The binder covers a patch of an Actinomycetes PRC-barrel domain-containing protein where a strand edge, a short helix and nearby loops present hydrophobic side chains flanked by charged ones.

Target sequence: MFEADDIRDWQGEDVVDVNGSKIGPFEQTYFDNTTEQPVFATVRIGLPGKRRYVFVPLDGARVSPKYVRVQWEKDVVKEAPYLEPEGELTGDQEPEIFEHFGYEYHRGATGERRLGRR

The starting design is a 63-residue helical minibinder: DNDNFEISLETVRRFLRRILRAIRRGEDAEAYREALLSSGGYSESQKRFLRRLARRLERAARQ

This is the structural model for those sequences.
């Protein structure tokens, strides 16, 4: 199944903050399971051996061939919930991610998690 | 033209969803894409970028 909303063309390209400051390379897109829209990206930060993949919203994002610019400041993004290399997003982390960026979080009617990756 | 432009991700996604809709309807996606690009007020650099993304989508849809 192909994905019209996948931003794979930016895999490995820079993600920059609202002011254009480099945060790190784009890693993965996370989709809202109900709308099937991309809502978060993960961005690699940290030194070799100490990598983290922080979540950042794609709301209001702007793109060029070489980067994705998000609408949050780097300092806010770098403190967001993160994954370790080879880590999996847990259900308990989803509310923390949404709340960090000021969003309300609601699970589906049967308790299903809201985010998935493709 | 050059790569010193930005376009909203929403605009890119809306453009690509229109292409996908044309494909699902069995329409000529390439002709529709070119019509959208010519009427959308895009710079030549933006057209090249959007065309590249659309061609990737069109190739993926052939499955």
């Amino acid at each position: 199944m192909f994905e019209a909303d996948d931003i794979r063309d930016w895999q490995g390209e820079d993600v920059v903050d609202v002011n254009g400051s480099k945060i790190g390379p784009f890693e993965q897109t996370y989709f809202d399971n109900t709308t099937e829209q991309p809502v978060f990206a993960t961005v690699r930060i940290g030194l070799p051996g100490k990598r983290r993949y922080v979540f950042v919203p794609l709301d209001g994002a702007r793109v060029s061939p070489k980067y994705v610019r998000v609408q949050w400041e780097k300092d806010v993004v770098k403190e967001a919930p993160y994954l370790e290399p080879e880590g999996e997003l847990t259900g308990d982390q989803e509310p923390e991610i949404f709340e960090h960026f000021g969003y309300e979080y609601h699970r589906g009617a049967t308790g299903e998690r809201r985010l998935g990756r493709r | 033209d050059n790569d010193n432009f930005e376009i909203s991700l929403e605009t890119v996604r809306r453009f690509l969803r229109r292409i996908l809709r044309a494909i699902r309807r069995g329409e000529d996606a390439e002709a529709y894409r070119e019509a959208l690009l010519s009427s959308g007020g895009y710079s030549e650099s933006q057209k090249r970028f959007l065309r590249r993304l659309a061609r990737r989508l069109e190739r993926a849809a052939r499955q």

All structures and binding effects here are computed, not measured. Each variant changes the baseline, the best binder design so far.

## Variant 1

What do Arg17Phe in helix 1 and Ala61Val in helix 3 do together?

Prediction: Predicted binding is essentially unchanged, and the baseline stays. Position 17 loses its salt bridge to target Asp5, while the new valine meets target Phe2. The loss and gain may cancel.

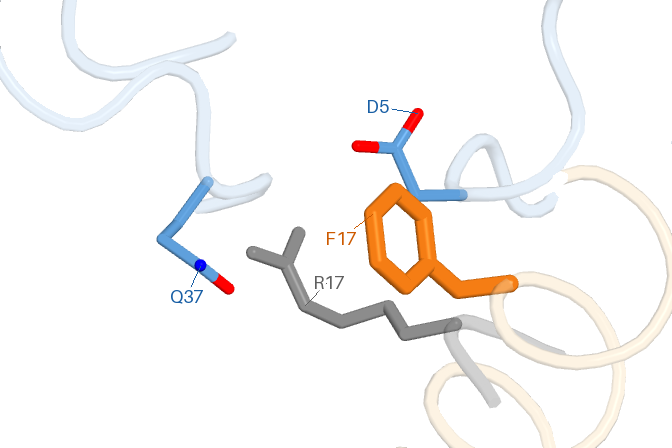
Arg17Phe near target Asp5 and Gln37, with the old side chain gray, the new one orange and target residues blue. Only one of the repeated predictions is pictured each time, with dashes for its possible hydrogen bonds; the discussion ignores those that don't recur across predictions.

## Variant 2

How do Ile7Thr, in the N-terminal loop, and Ala60Val, in helix 3, fare?

Prediction: The pair is predicted to weaken binding. Position 7 keeps its backbone hydrogen bond to target Val63, and position 60 still touches target Phe2. Binder Arg13 loses a hydrogen bond to target Gln37, but the contacts offer no clear explanation.

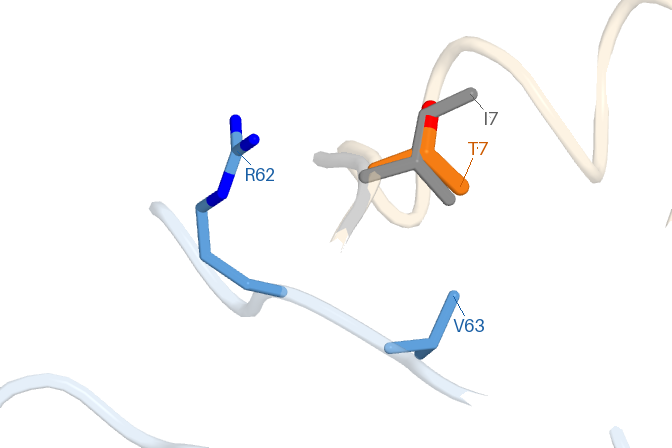
Ile7Thr beside target Arg62 and Val63.

## Variant 3

What follows from Ser8Pro and Glu10Met, around the start of helix 1?

Prediction: This variant is predicted to bind more tightly and becomes the baseline. Proline rests against target Arg62, which serine only grazes, and may stiffen the loop. Methionine brushes target Gln37, whereas glutamate has no lasting contact. Either change could be responsible.

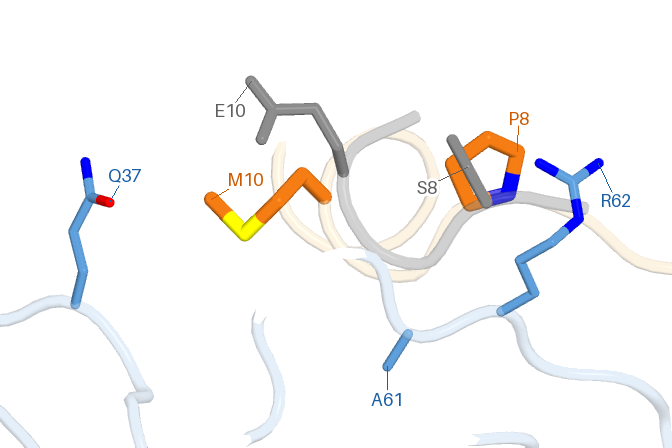
Ser8Pro and Glu10Met with target Gln37, Ala61 and Arg62.

## Variant 4

What is the effect of Phe49Trp in helix 3?

Prediction: The change is expected to enhance affinity and joins the baseline. Tryptophan keeps phenylalanine's contacts with target Trp10, Val63, Ser64 and Pro65 and adds a hydrogen bond to the Trp10 backbone, which its ring NH makes possible. Binder Leu9 and Val12 also settle against that target residue, suggesting a snugger fit, although binder Arg56 loses its salt bridge to target Asp9.

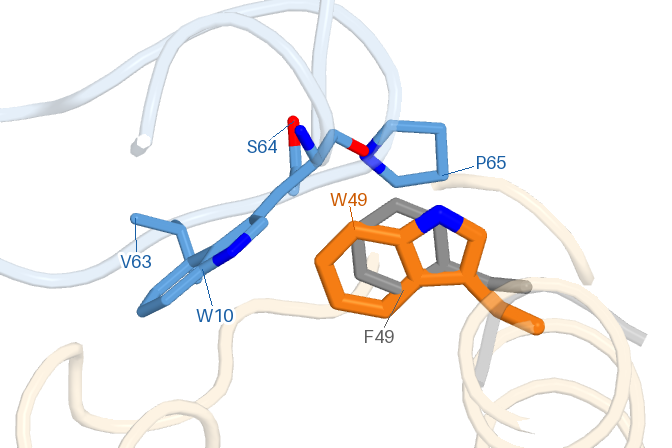
Phe49Trp among target Trp10, Val63, Ser64 and Pro65.

## Variant 5

What happens with Ile7Ala in the loop and Leu20Met in helix 1?

Prediction: Predicted binding is greatly reduced. Alanine preserves the backbone bond to target Val63, and position 20 goes from skimming target Ala4 to lying against Phe2. Elsewhere, binder Glu6 loses its backbone hydrogen bond to target Arg62, and binder Arg13 shifts from target Asp5 and Trp10 to Asp6. The cost may lie in this rearrangement.

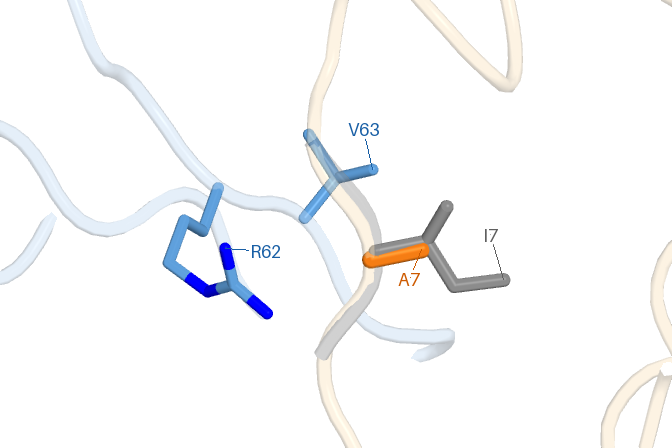
Ile7Ala beside target Arg62 and Val63.

## Variant 6

How does the loop change Glu6Gln affect binding?

Prediction: The variant is predicted to bind far more weakly. Glutamine keeps the hydrogen bond to target Tyr67 but loses the salt bridges to target Arg62 and Arg69, along with the backbone bond to Arg62. Since the two side chains are similar in size, the negative charge probably matters.

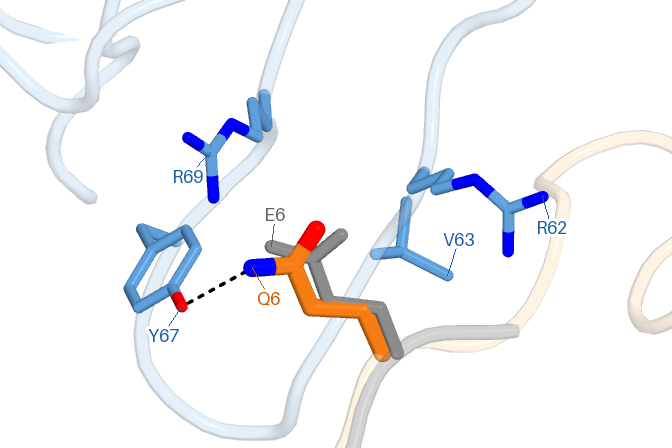
Glu6Gln with target Arg62, Val63, Tyr67 and Arg69.

## Variant 7

What comes of pairing Arg13Trp in helix 1 with Ser38Ala in helix 2?

Prediction: The predicted effect is roughly neutral, and neither change is kept. Tryptophan replaces arginine's salt bridge to target Asp5 with a hydrogen bond, and its hydrogen bonds to target Glu36 and Gln37 with packing. Binder position 38 has no stable target contact either way.

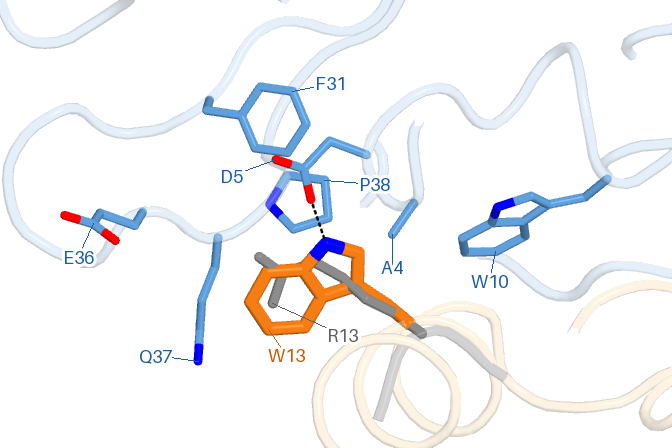
Arg13Trp with target residues including Asp5, Trp10, Glu36, Gln37 and Pro38.

## Variant 8

What does Arg13Trp do alone?

Prediction: Predicted binding is again about unchanged, so the baseline stands. Like arginine, tryptophan lies against target Trp10 and Pro38. Its added packing against target Asp5, Glu36 and Gln37 may make up for the lost salt bridge.

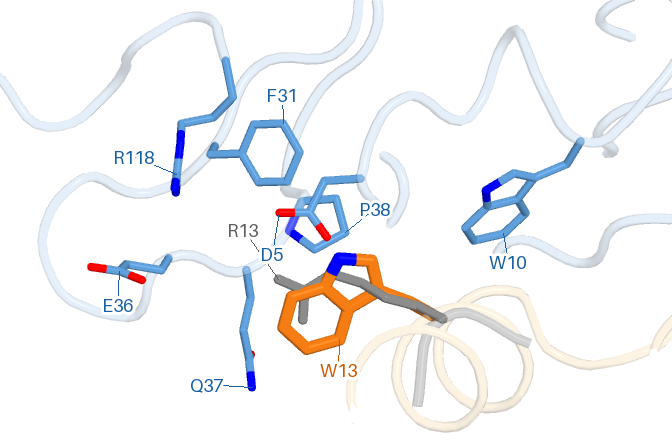
Arg13Trp amid target Asp5, Trp10, Phe31, Glu36, Gln37 and Pro38.

## Variant 9

How does Leu9Gln in helix 1 fare?

Prediction: It is expected to reduce affinity. Leucine touches target Ile7, Trp10, Leu58, Ala61 and Val63. Glutamine retains only the last two, plus the backbone bond to Ala61. A polar amide seems poorly suited to this hydrophobic pocket.

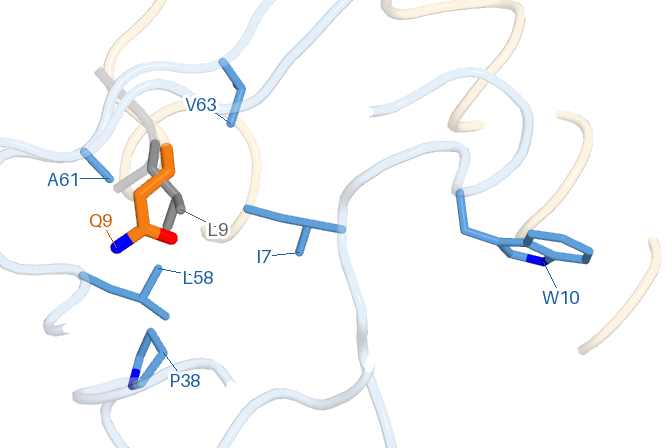
Leu9Gln with target Ile7, Trp10, Pro38, Leu58, Ala61 and Val63.

## Variant 10

What do Ile7Glu in the loop and Leu16Asn in helix 1 do?

Prediction: The predicted effect is strongly negative. In the baseline, position 7 pairs with the backbone of target Val63, and position 16 contacts target Phe2 and Trp10. The variant cannot be placed reliably, so its contacts are unknown. Replacing two hydrophobic side chains with polar ones is a plausible cause.

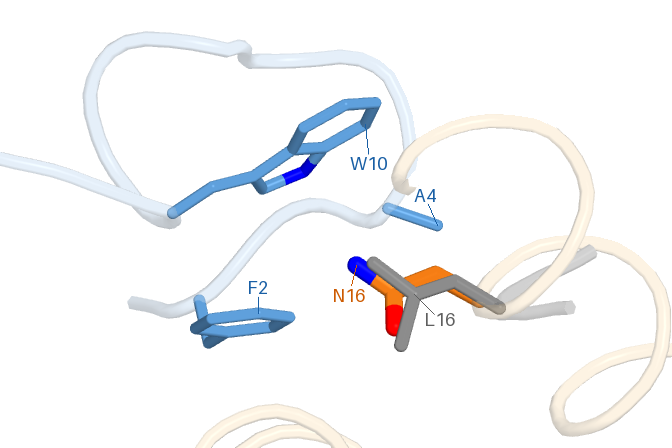
Leu16Asn, overlaid on the baseline's pose, near target Phe2, Ala4 and Trp10.

## Variant 11

What happens when helix 3 carries Leu53Phe and Leu57Lys?

Prediction: The design is predicted to bind more weakly. Phenylalanine keeps contact with target Trp10 but exchanges Phe2 for Asp9. Lysine leaves target Phe2 and Ala4 for a salt bridge to Asp9 and a hydrogen bond to the Asp5 backbone. These bonds apparently do not repay the lost packing.

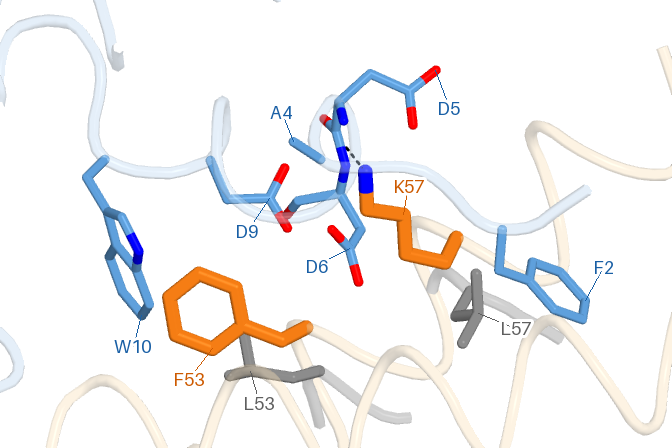
Leu53Phe and Leu57Lys with target Phe2, Ala4, Asp5, Asp9 and Trp10.

## Variant 12

How do Glu6Val in the loop and Arg13Asn in helix 1 affect binding?

Prediction: Together they are predicted to weaken binding sharply. Valine loses the salt bridges to target Arg62 and Arg69 and the hydrogen bond to Tyr67. Asparagine still reaches target Gln37 and Pro38, but not Asp5, Trp10 or Glu36. A new salt bridge from binder Asp3 to target Arg69 appears insufficient. The result fits Glu6Gln, though both changes may contribute.

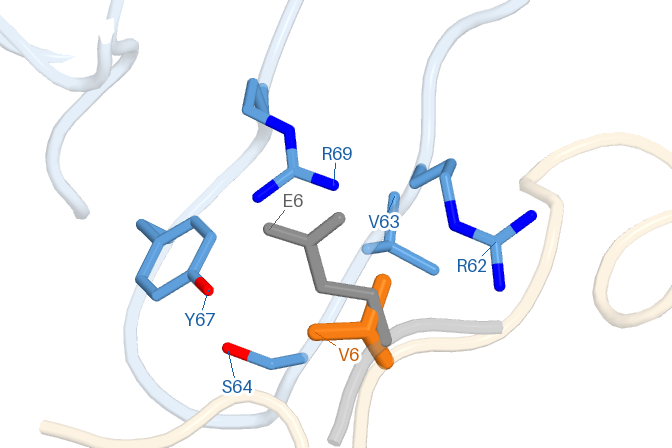
Glu6Val with target Arg62, Val63, Ser64, Tyr67 and Arg69.

## Variant 13

What results from Pro8Met in the loop and Leu57Gln in helix 3?

Prediction: Predicted binding is much reduced. Methionine, like proline, contacts target Arg62. Glutamine keeps target Phe2 but trades Ala4 for a hydrogen bond to Asp6. Binder Trp49 also loses its bond to the target Trp10 backbone. A looser loop, poorer hydrophobic packing or both could be to blame.

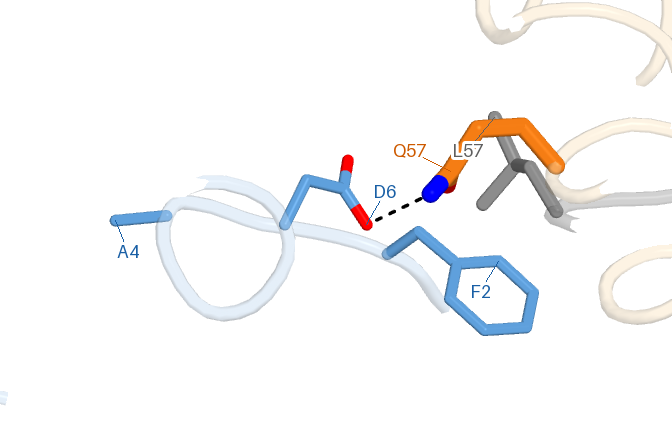
Leu57Gln near target Phe2, Ala4 and Asp6.

## Variant 14

What does Met10His in helix 1 do?

Prediction: The predicted effect is negative. Methionine rests on target Pro38, whereas histidine finds no lasting partner. Binder Leu9, Val12 and Arg13 also lose contact with target Trp10, so methionine may help seat the helix.

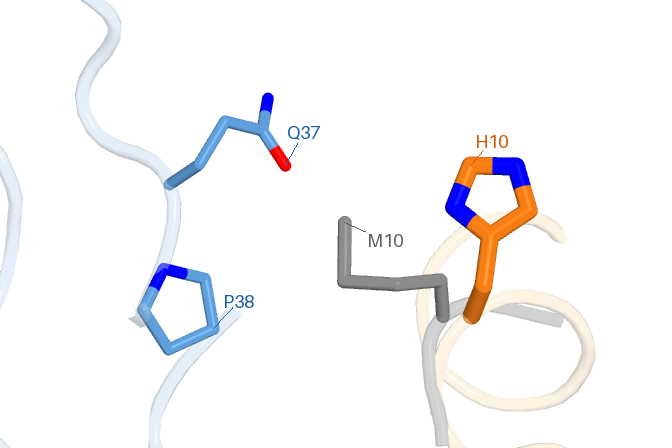
Met10His beside target Gln37 and Pro38.

## Variant 15

How do Leu9Val in helix 1 and Arg56Lys in helix 3 fare?

Prediction: The pair is expected to reduce affinity. The shorter valine touches target Ala61, Arg62 and Val63 but no longer reaches Ile7, Trp10 or Leu58. Lysine forms a salt bridge to target Asp9, giving up arginine's bond to that residue's backbone and its contact with Phe2. An underfilled pocket would agree with Leu9Gln, but neither change is tested alone.

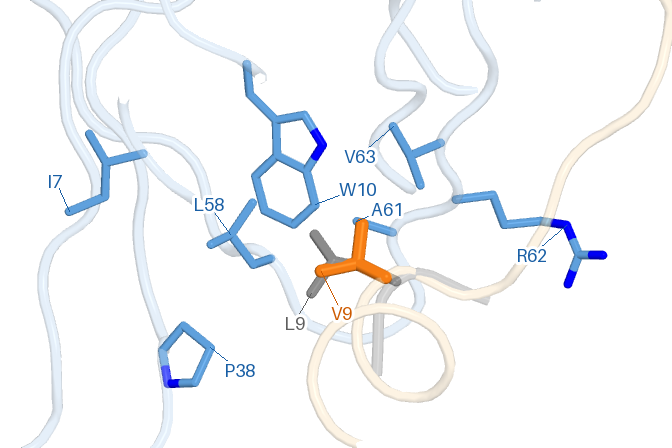
Leu9Val with target Ile7, Trp10, Leu58, Ala61, Arg62 and Val63.

## Variant 16

What does Leu53Phe in helix 3 do alone?

Prediction: It is predicted to weaken binding. Position 53 again exchanges target Phe2 for Asp9. Target Trp10 loses its packing with binder Arg13 and Leu16 and its hydrogen bond from binder Trp49, suggesting that the bulkier ring disturbs its neighbors.

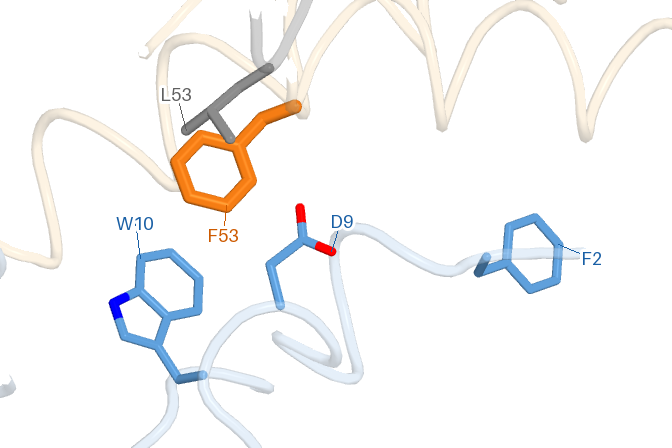
Leu53Phe with target Phe2, Asp9 and Trp10.

## What the predictions favor

The best design carries Ser8Pro, Glu10Met and Phe49Trp, has a confidently modeled interface, and is predicted to bind far more tightly than the start.

Final sequence: DNDNFEIPLMTVRRFLRRILRAIRRGEDAEAYREALLSSGGYSESQKRWLRRLARRLERAARQ

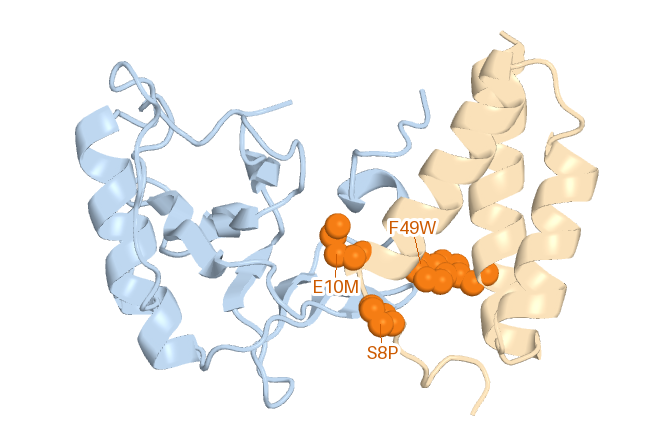
The final complex, with the target pale blue, the binder pale orange and side chains that differ from the start as orange spheres.

Along the target's strand edge, the predictions favor backbone hydrogen bonds from binder positions 7 and 9 to target Val63 and Ala61, with glutamate at binder position 6 facing target Arg62 and Arg69. Binder Pro8 and Met10 are favored as a pair.

Around target Trp10 and Phe2, they favor well-fitted hydrophobic side chains on the binder: leucine at 9 and 53, tryptophan at 49 for both packing and a hydrogen bond, and, judging only from paired changes, leucine at 16 and 57. Position 13 accepts arginine or tryptophan.

They argue against neutralizing binder position 6, making 9 polar, putting histidine at 10 or enlarging 53 to phenylalanine. Binder Ile7 is also safer kept, since predicted binding falls in every variant that replaces it, though each carries a second change.